Designing a minibinder against archaemetzincin

The target is archaemetzincin from Thermococcus kodakarensis, or possibly one domain of it. Its binding site consists mostly of loops, with a few helical residues, and mixes aromatic, aliphatic, polar and charged side chains.

Target sequence: MRVILIVPIGYIPEWLIKDVAEFVDSYYSRRGVSVKAGDSLSESLFLSAYHPFRRQFLGGAFLPTLSEIGRRAGALATVGITKVDLYEKGMNFVFGVASEKLRSAVVSIHRLRPEFYGRPSNDELLIERTVKEVMHELGHVFGLSHCPNVRCVMHFSNSVDDTDIKLPYYCPNCERKLLRNLEVVL

The starting binder has 81 residues and three helices: QEPKINPGELKLVKEDFEAKSKDEIKQTLKNFIGDVAAMLKELKRIAKKKGEPEDVYQRHKSNAEAIGMYLIKLIIKKILE

Here is the predicted structure of the unmutated complex.
Amino acid sequence: MRVILIVPIGYIPEWLIKDVAEFVDSYYSRRGVSVKAGDSLSESLFLSAYHPFRRQFLGGAFLPTLSEIGRRAGALATVGITKVDLYEKGMNFVFGVASEKLRSAVVSIHRLRPEFYGRPSNDELLIERTVKEVMHELGHVFGLSHCPNVRCVMHFSNSVDDTDIKLPYYCPNCERKLLRNLEVVL
Amino acid sequence: QEPKINPGELKLVKEDFEAKSKDEIKQTLKNFIGDVAAMLKELKRIAKKKGEPEDVYQRHKSNAEAIGMYLIKLIIKKILE
Repeated sequence: MRVILIVPIGYIPEWLIKDVAEFVDSYYSRRGVSVKAGDSLSESLFLSAYHPFRRQFLGGAFLPTLSEIGRRAGALATVGITKVDLYEKGMNFVFGVASEKLRSAVVSIHRLRPEFYGRPSNDELLIERTVKEVMHELGHVFGLSHCPNVRCVMHFSNSVDDTDIKLPYYCPNCERKLLRNLEVVL
Repeated sequence: QEPKINPGELKLVKEDFEAKSKDEIKQTLKNFIGDVAAMLKELKRIAKKKGEPEDVYQRHKSNAEAIGMYLIKLIIKKILE
């Protein structure tokens, strides 16, 4: 059975990694792909991509290292989860970045935490948001584009409110495309 | 003298400094020193947790220190101009 690796980058609570991996596994295992947690990485490995004035990392810079880890482990795809804030060229921030070619993605919980918005800690909400972002980036890894359906996990989130509106599942159209694409790579 | 720093991998651009006051650049330096220290602490914790070979850990540490110091020196240069 092929494997998706979820790799913590820096300190990420074990309960968050566990619950996210279990949810994503519950979806992908029915499609012949298991989900496992990998060994942690340090953010310091990516320090050349850190922007001191933004206090953000360039998200795409995580992908080659994650891709290499996945290849060495025989993984189908690798998703990093980091607590640091991310940006991409032309964007003030991103929740995540993915590459279909590299079979890798990175998700930041920095702006998924209720605390970022001045709200009390809420572990269940953080899990829900992180699951949605991991599922979203895996959709990109497996060849999906953004979806106009606001309830589809492939809908583009301009803010965390968009994330809260959508479901952690692909709509029927996106799921059909996903399953076709998985048949090609499996 | 190791490791080598590839300038194309660094994300500081002239425009960032020109858009900031000296006080903002000084605050950025202060914040960055703290950020590097925290990242190095986390590097040690993770290396211990996964039993990373000492030579691998030291190589990662030296690289992070070199990049951090290079960026610190660049920021200090701009404060002193």

All structures and binding outcomes here are computed predictions, with nothing measured experimentally. Each candidate is made from the parent sequence, meaning the best design so far.

1. Problem: Binder Lys20 rests on target Phe53. On binder helix 2, Glu42 hydrogen-bonds to the backbone of target Tyr11, Arg45 grazes that tyrosine, and Ile46 lies against target Gly10, Ser40, Leu41 and Ser42. Is predicted binding enhanced by K20L, E42I, R45W and I46E? Solution: No, it is greatly diminished. No reliable bound arrangement emerges, so the new contacts are unknown. A charge in the snug position 46 may be costly, but any of the four mutations could contribute.

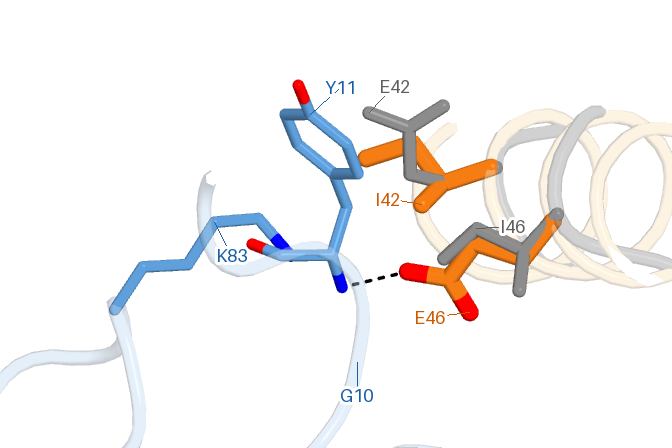
I46E and E42I with target Gly10, Tyr11 and Lys83, the old binder overlaid on the new pose, with old side chains gray, new ones orange and target residues blue. In every panel, a dashed line is a polar contact in that particular model; the text goes by what most predictions agree on, which may be fewer bonds.

2. Problem: Binder Phe17, on helix 1, touches target Phe53, while Ile46 covers the target's Ser40 to Ser42 stretch. For F17Y with I46S, which way does predicted binding move? Solution: Steeply downward. The binder cannot be placed with confidence. Serine plausibly offers too little nonpolar surface at 46, though the added hydroxyl at 17 may also matter.

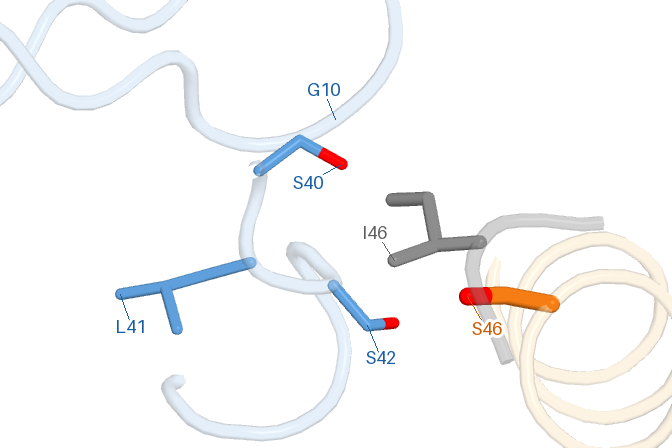
I46S with target Gly10, Ser40, Leu41 and Ser42.

3. Problem: Binder Asp35, on helix 2, hydrogen-bonds to target Tyr50 and forms a salt bridge with Arg55. Binder Ile46 still sits against target Leu41 and its neighbors. What happens if we go with D35W and I46Q? Solution: Predicted binding gets much weaker. The complex is again uncertain. A polar residue at 46 is common to all three losses, which makes it a suspect, although it is never the only mutation.

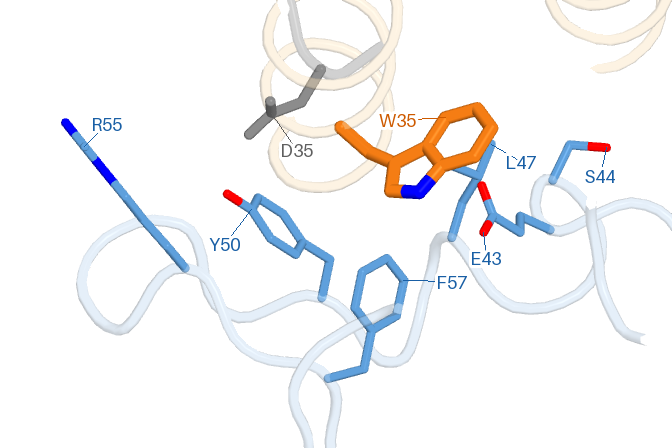
D35W with target Tyr50, Arg55 and Phe57.

4. Problem: Binder Ile46 contacts target Gly10 and Ser40 to Ser42, and a helical turn later Lys50 hydrogen-bonds to the Ser40 backbone. Is predicted binding enhanced by I46V with K50N? Solution: Yes, and this becomes the parent sequence. Val46 gives up Gly10 but keeps the rest, while Asn50 preserves the backbone bond and also touches target Asp39. Valine, branched and nonpolar like isoleucine, probably maintains the fit, but the gain belongs to the pair.

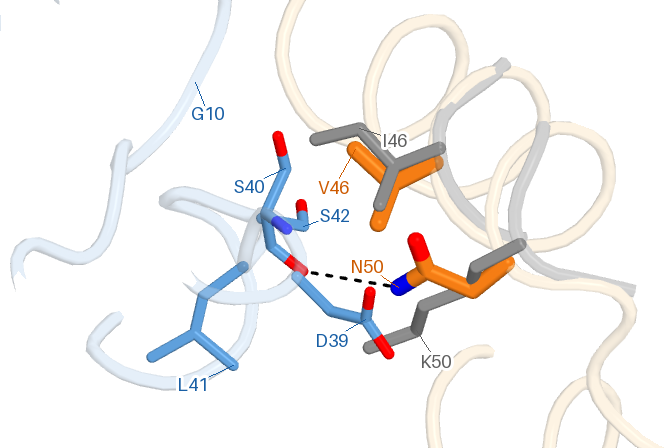
I46V and K50N with target Gly10 and Asp39 to Ser42.

5. Problem: Along binder helix 2, Ile25 brushes target Phe53, Phe32 lies on Tyr50 and Pro52, Glu42 meets Gly10 and the Tyr11 backbone, and Leu43 touches Ser42. For I25W, F32V, E42M and L43T, indicate the direction of any predicted change. Solution: Downward: modelled binding deteriorates. Trp25 rests on Phe53, Met42 on Gly10 and Tyr11, and Thr43 hydrogen-bonds to target Ser42 and Ser44. However, binder Val32 and Met39 both lose Tyr50, and uncovering that ring may outweigh the additions.

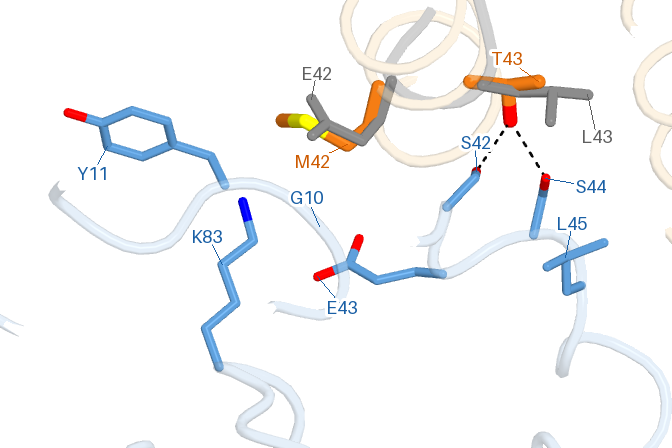
E42M and L43T with target Gly10, Tyr11, Ser42 and Ser44.

6. Problem: Binder Gly8 has no lasting partner, Asn31 leans on target Arg55, Glu42 meets Gly10 and Tyr11, and Leu71, on helix 3, skims Leu47. What happens with G8M, N31W, E42H and L71M? Solution: Predicted binding gets far weaker. There is no dependable complex from which to read a cause, though a bulky tryptophan might crowd Arg55.

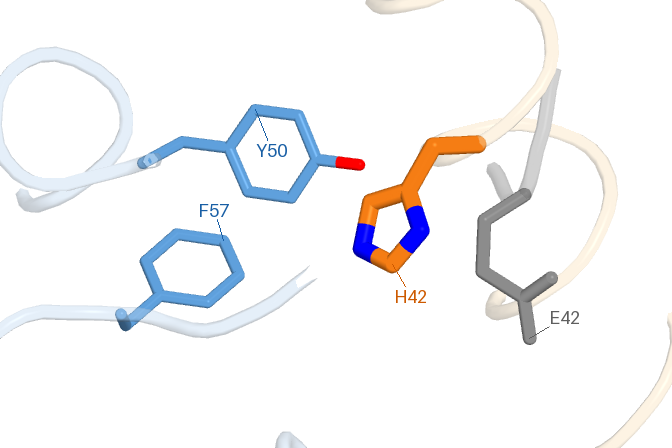
E42H with target Tyr50 and Phe57, the old binder overlaid on the new pose.

7. Problem: Binder Gly8 and Glu9, on helix 1, make no persistent target contact. Lys20 touches target Phe53, and Arg45 lies against target Tyr11. Is predicted binding enhanced by G8Q, E9V, K20Y and R45E? Solution: Yes, greatly, and all four enter the parent sequence. Gln8 reaches target Leu58, Val9 nestles among Ala49, His51 and Leu58, Tyr20 stays on Phe53, and Glu45 hydrogen-bonds to Tyr11. Binder Asn6 gains a backbone-to-backbone hydrogen bond with target Ser48, while Glu42 loses its bond to Tyr11. Anchoring the start of helix 1 on a partly nonpolar patch is a likely explanation, though no single mutation can take the credit.

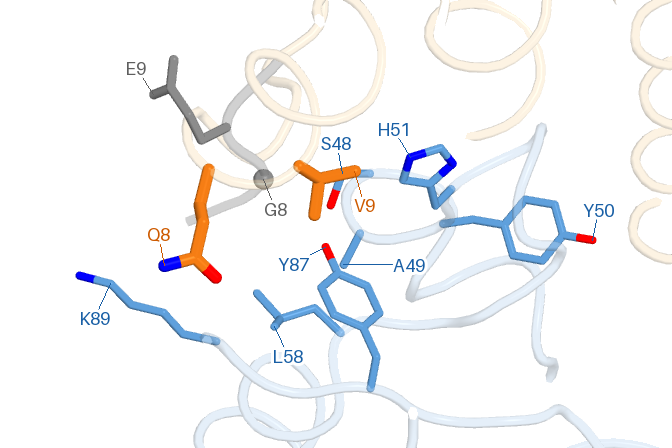
E9V and G8Q with target Ser48, Ala49, His51 and Leu58.

8. Problem: Binder Glu42 now touches target Gly10 and Tyr11, hydrogen-bonds to Ser42 and the Glu43 backbone, and forms a salt bridge with Lys83. Binder Leu80 has no regular contact. For E42D with L80A, which way does predicted binding move? Solution: Downward. Asp42 keeps the hydrogen bonds and remains near the negative Glu43, but loses Gly10, Tyr11 and Lys83. The shorter acid seems to retain the repulsion while sacrificing reach, although L80A could also affect the binder's fold.

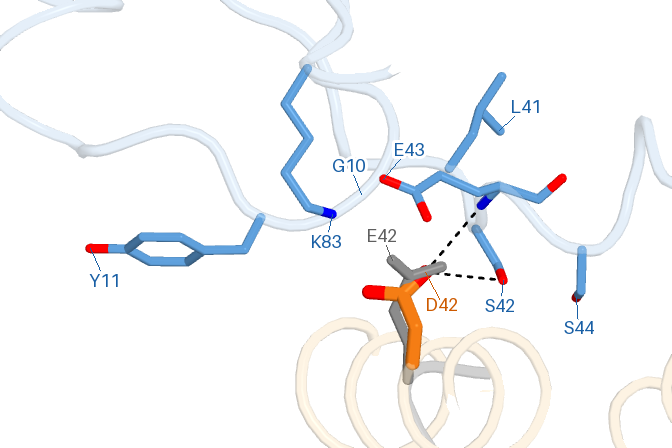
E42D with target Gly10, Tyr11, Ser42, Glu43 and Lys83.

9. Problem: Binder Asp35 holds target Tyr50 by a hydrogen bond and Arg55 by a salt bridge. What happens if we go with D35Y alone? Solution: Nothing really; predicted binding is roughly unchanged, and the parent sequence keeps aspartate. Tyr35 loses both bonds but still lies against Tyr50, and its hydroxyl can reach farther, consistent with a new hydrogen bond to target Glu43. The gains and losses appear to cancel.

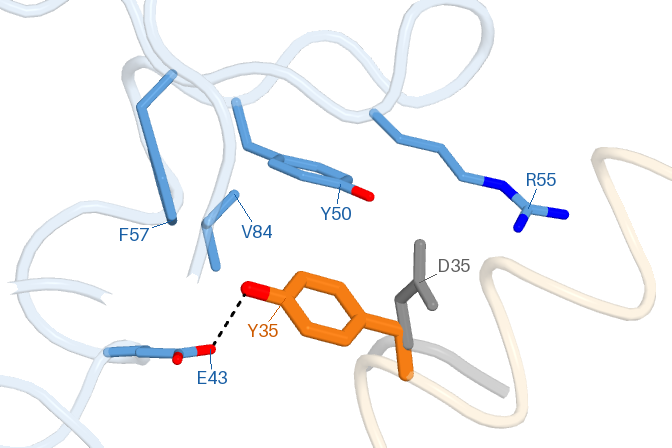
D35Y with target Glu43, Tyr50 and Arg55.

10. Problem: Binder Leu12, on helix 1, contacts target His51 and Tyr87. Is predicted binding enhanced by L12E? Solution: Yes, slightly, and the mutation joins the parent sequence. Glu12 leaves His51 but stays against Tyr87 and adds a hydrogen bond to it. A carboxylate is a good partner for a tyrosine hydroxyl, which may just repay the lost nonpolar contact.

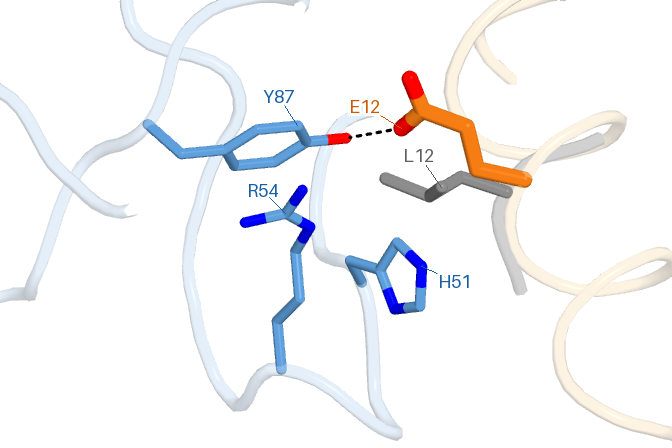
L12E with target His51, Arg54 and Tyr87.

11. Problem: Binder Glu42 lies on target Gly10 and Tyr11 and bonds to Ser42 and the Glu43 backbone, close to Glu43's negative charge. For E42Q, indicate the direction of any predicted change. Solution: There is essentially none, so glutamate stays. Gln42 keeps these contacts, removes the charge conflict and adds a hydrogen bond to Glu43. The contacts do not explain why this brings no gain.

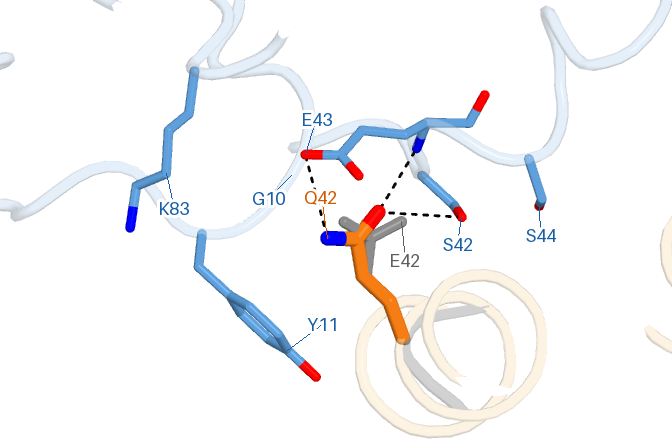
E42Q with target Gly10, Tyr11, Ser42 and Glu43.

12. Problem: Binder Val13 and Thr28 both touch target Pro52 and Phe53, with Val13 also on His51. Binder Glu42 and Leu43 meet the target around Ser42. What happens with V13H, T28K, E42G and L43N? Solution: Predicted binding gets much weaker. His13 retains only Pro52, Lys28 only Phe53, and Gly42 no lasting contact, while Asn43 hydrogen-bonds to target Ser42 and Ser44. Thinner packing in both regions is the likely cost, and glycine may also loosen helix 2.

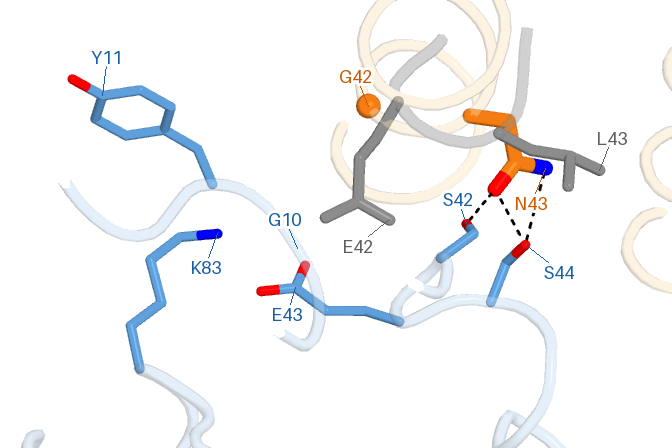
E42G and L43N with target Tyr11, Ser42, Glu43 and Ser44.

13. Problem: Binder Lys41 has no consistent target partner, whereas Glu42 contacts target Gly10, Tyr11, Ser42 and Glu43. Is predicted binding enhanced by K41W with E42I? Solution: No, it is essentially unaltered, and neither mutation is kept. Trp41 finds no partner either, and Ile42 rests on Gly10 and Glu43 without hydrogen bonds. Those bonds seem dispensable, perhaps because the charge conflict disappears with them.

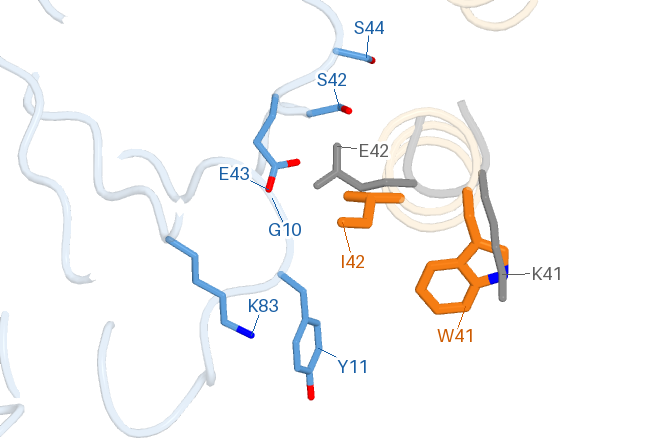
E42I and K41W with target Gly10, Tyr11, Ser42 and Glu43.

14. Problem: Binder Asp16, on helix 1, hydrogen-bonds to target His51 and touches Phe53, while Asp35 engages target Tyr50 and Arg55. For D16H with D35F, which way does predicted binding move? Solution: Sharply downward. His16 keeps both partners. Phe35 lies on target Tyr50 and Phe57 without polar bonds, and binder Asn31 loses Arg55 while Met39 loses Ser44 and Phe57. Since tyrosine is tolerated at 35, the missing salt bridge alone is an unlikely cause. The lack of any hydrogen bond there, or the mutation at 16, may be responsible.

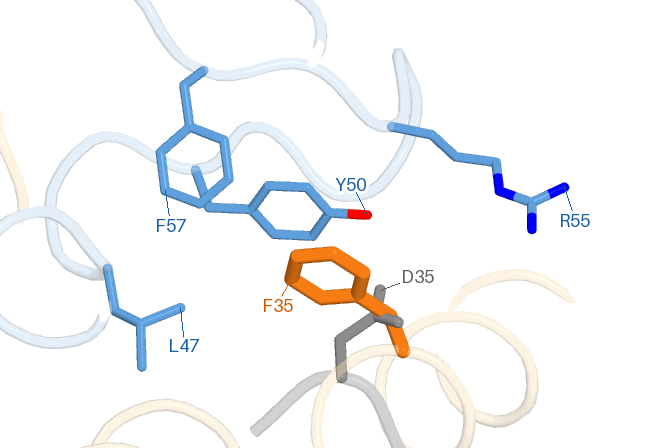
D35F with target Leu47, Tyr50, Arg55 and Phe57.

15. Problem: Binder Val9 sits among target Ala49, His51 and Leu58, and Asn31 touches target Arg55. What happens if we go with V9Y and N31T? Solution: Predicted binding gets weaker. Thr31 keeps Arg55, and Tyr9 spreads along target Ser48 to His51, bonding to the Tyr50 backbone. Yet binder positions 8 and 9 both lose Leu58, and Asn6 loses its backbone bond to Ser48. The large ring probably displaces the start of helix 1.

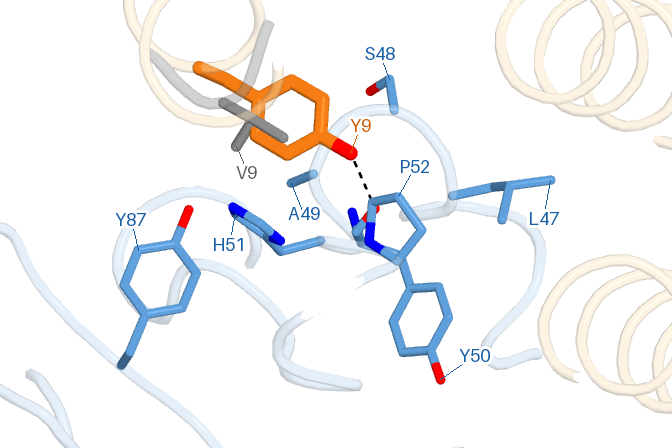
V9Y with target Ser48, Ala49, Tyr50 and His51.

16. Problem: Binder Val13 covers target His51 to Phe53, and Asp35 holds Tyr50 and Arg55. On binder helix 3, Ala64 grazes target Ser44 and Leu47, and Leu71 brushes Tyr50. Is predicted binding enhanced by V13L, D35R, A64M and L71W? Solution: No, it is diminished. Leu13 loses His51, and Arg35 keeps Tyr50 but forfeits the salt bridge. Met64 reaches Ser44, and Trp71 meets Pro52, which binder Phe32 no longer touches. Crowding around this loop, or a positive charge near Arg55, could account for the decline.

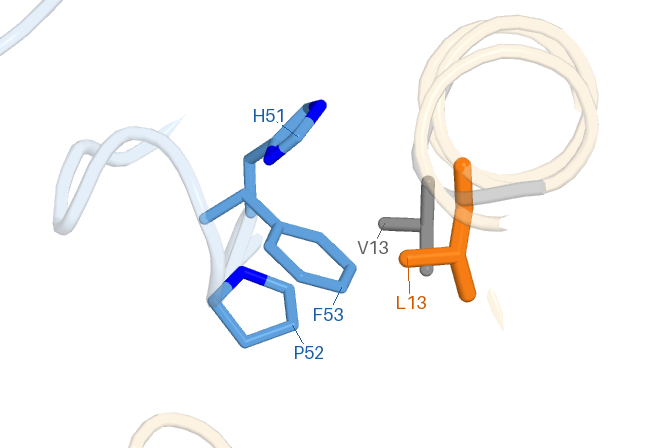
V13L with target His51, Pro52 and Phe53.

The best design overall is candidate 10, carrying G8Q, E9V, L12E, K20Y, R45E, I46V and K50N. It is predicted to bind far better than the start, with a confidently modelled interface.

Its sequence: QEPKINPQVLKEVKEDFEAYSKDEIKQTLKNFIGDVAAMLKELKEVAKKNGEPEDVYQRHKSNAEAIGMYLIKLIIKKILE

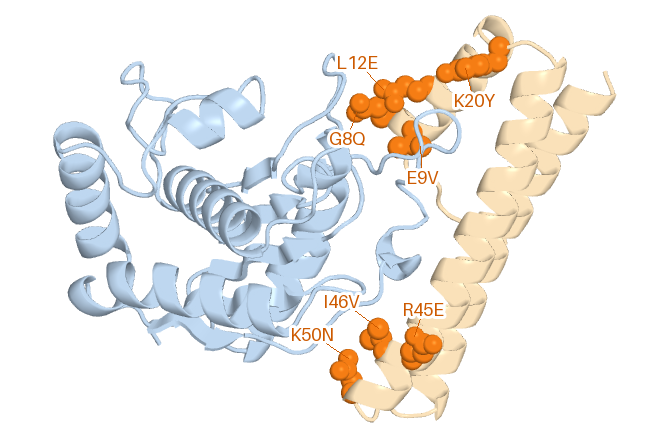
The whole final complex, with the target pale blue, the binder pale orange and side chains that differ from the start as orange spheres.

What, then, does this target want? The predictions favor a binder that surrounds the target's Ser48 to Phe53 loop. Binder Val13, Phe17, Tyr20, Ile25, Thr28 and Phe32 supply largely nonpolar surfaces around Pro52 and Phe53, while Asp16 bonds to His51. They also favor a compact nonpolar residue at binder position 9, alongside Gln8 and the Asn6 backbone bond, and, slightly, glutamate at 12 for target Tyr87.

Along helix 2, the predictions favor aspartate or tyrosine at 35 and a branched nonpolar residue at 46, with hydrogen-bonding partners at 45 and 50 for target Tyr11 and Ser40. Binder position 42 accepts glutamate, glutamine or isoleucine. The choices to avoid are inferred from combined mutations and so are less certain: polar residues at 46, very short ones at 42, larger ones at 9 or 13, and trading the packing of Phe32 or Leu43 for smaller or more polar side chains.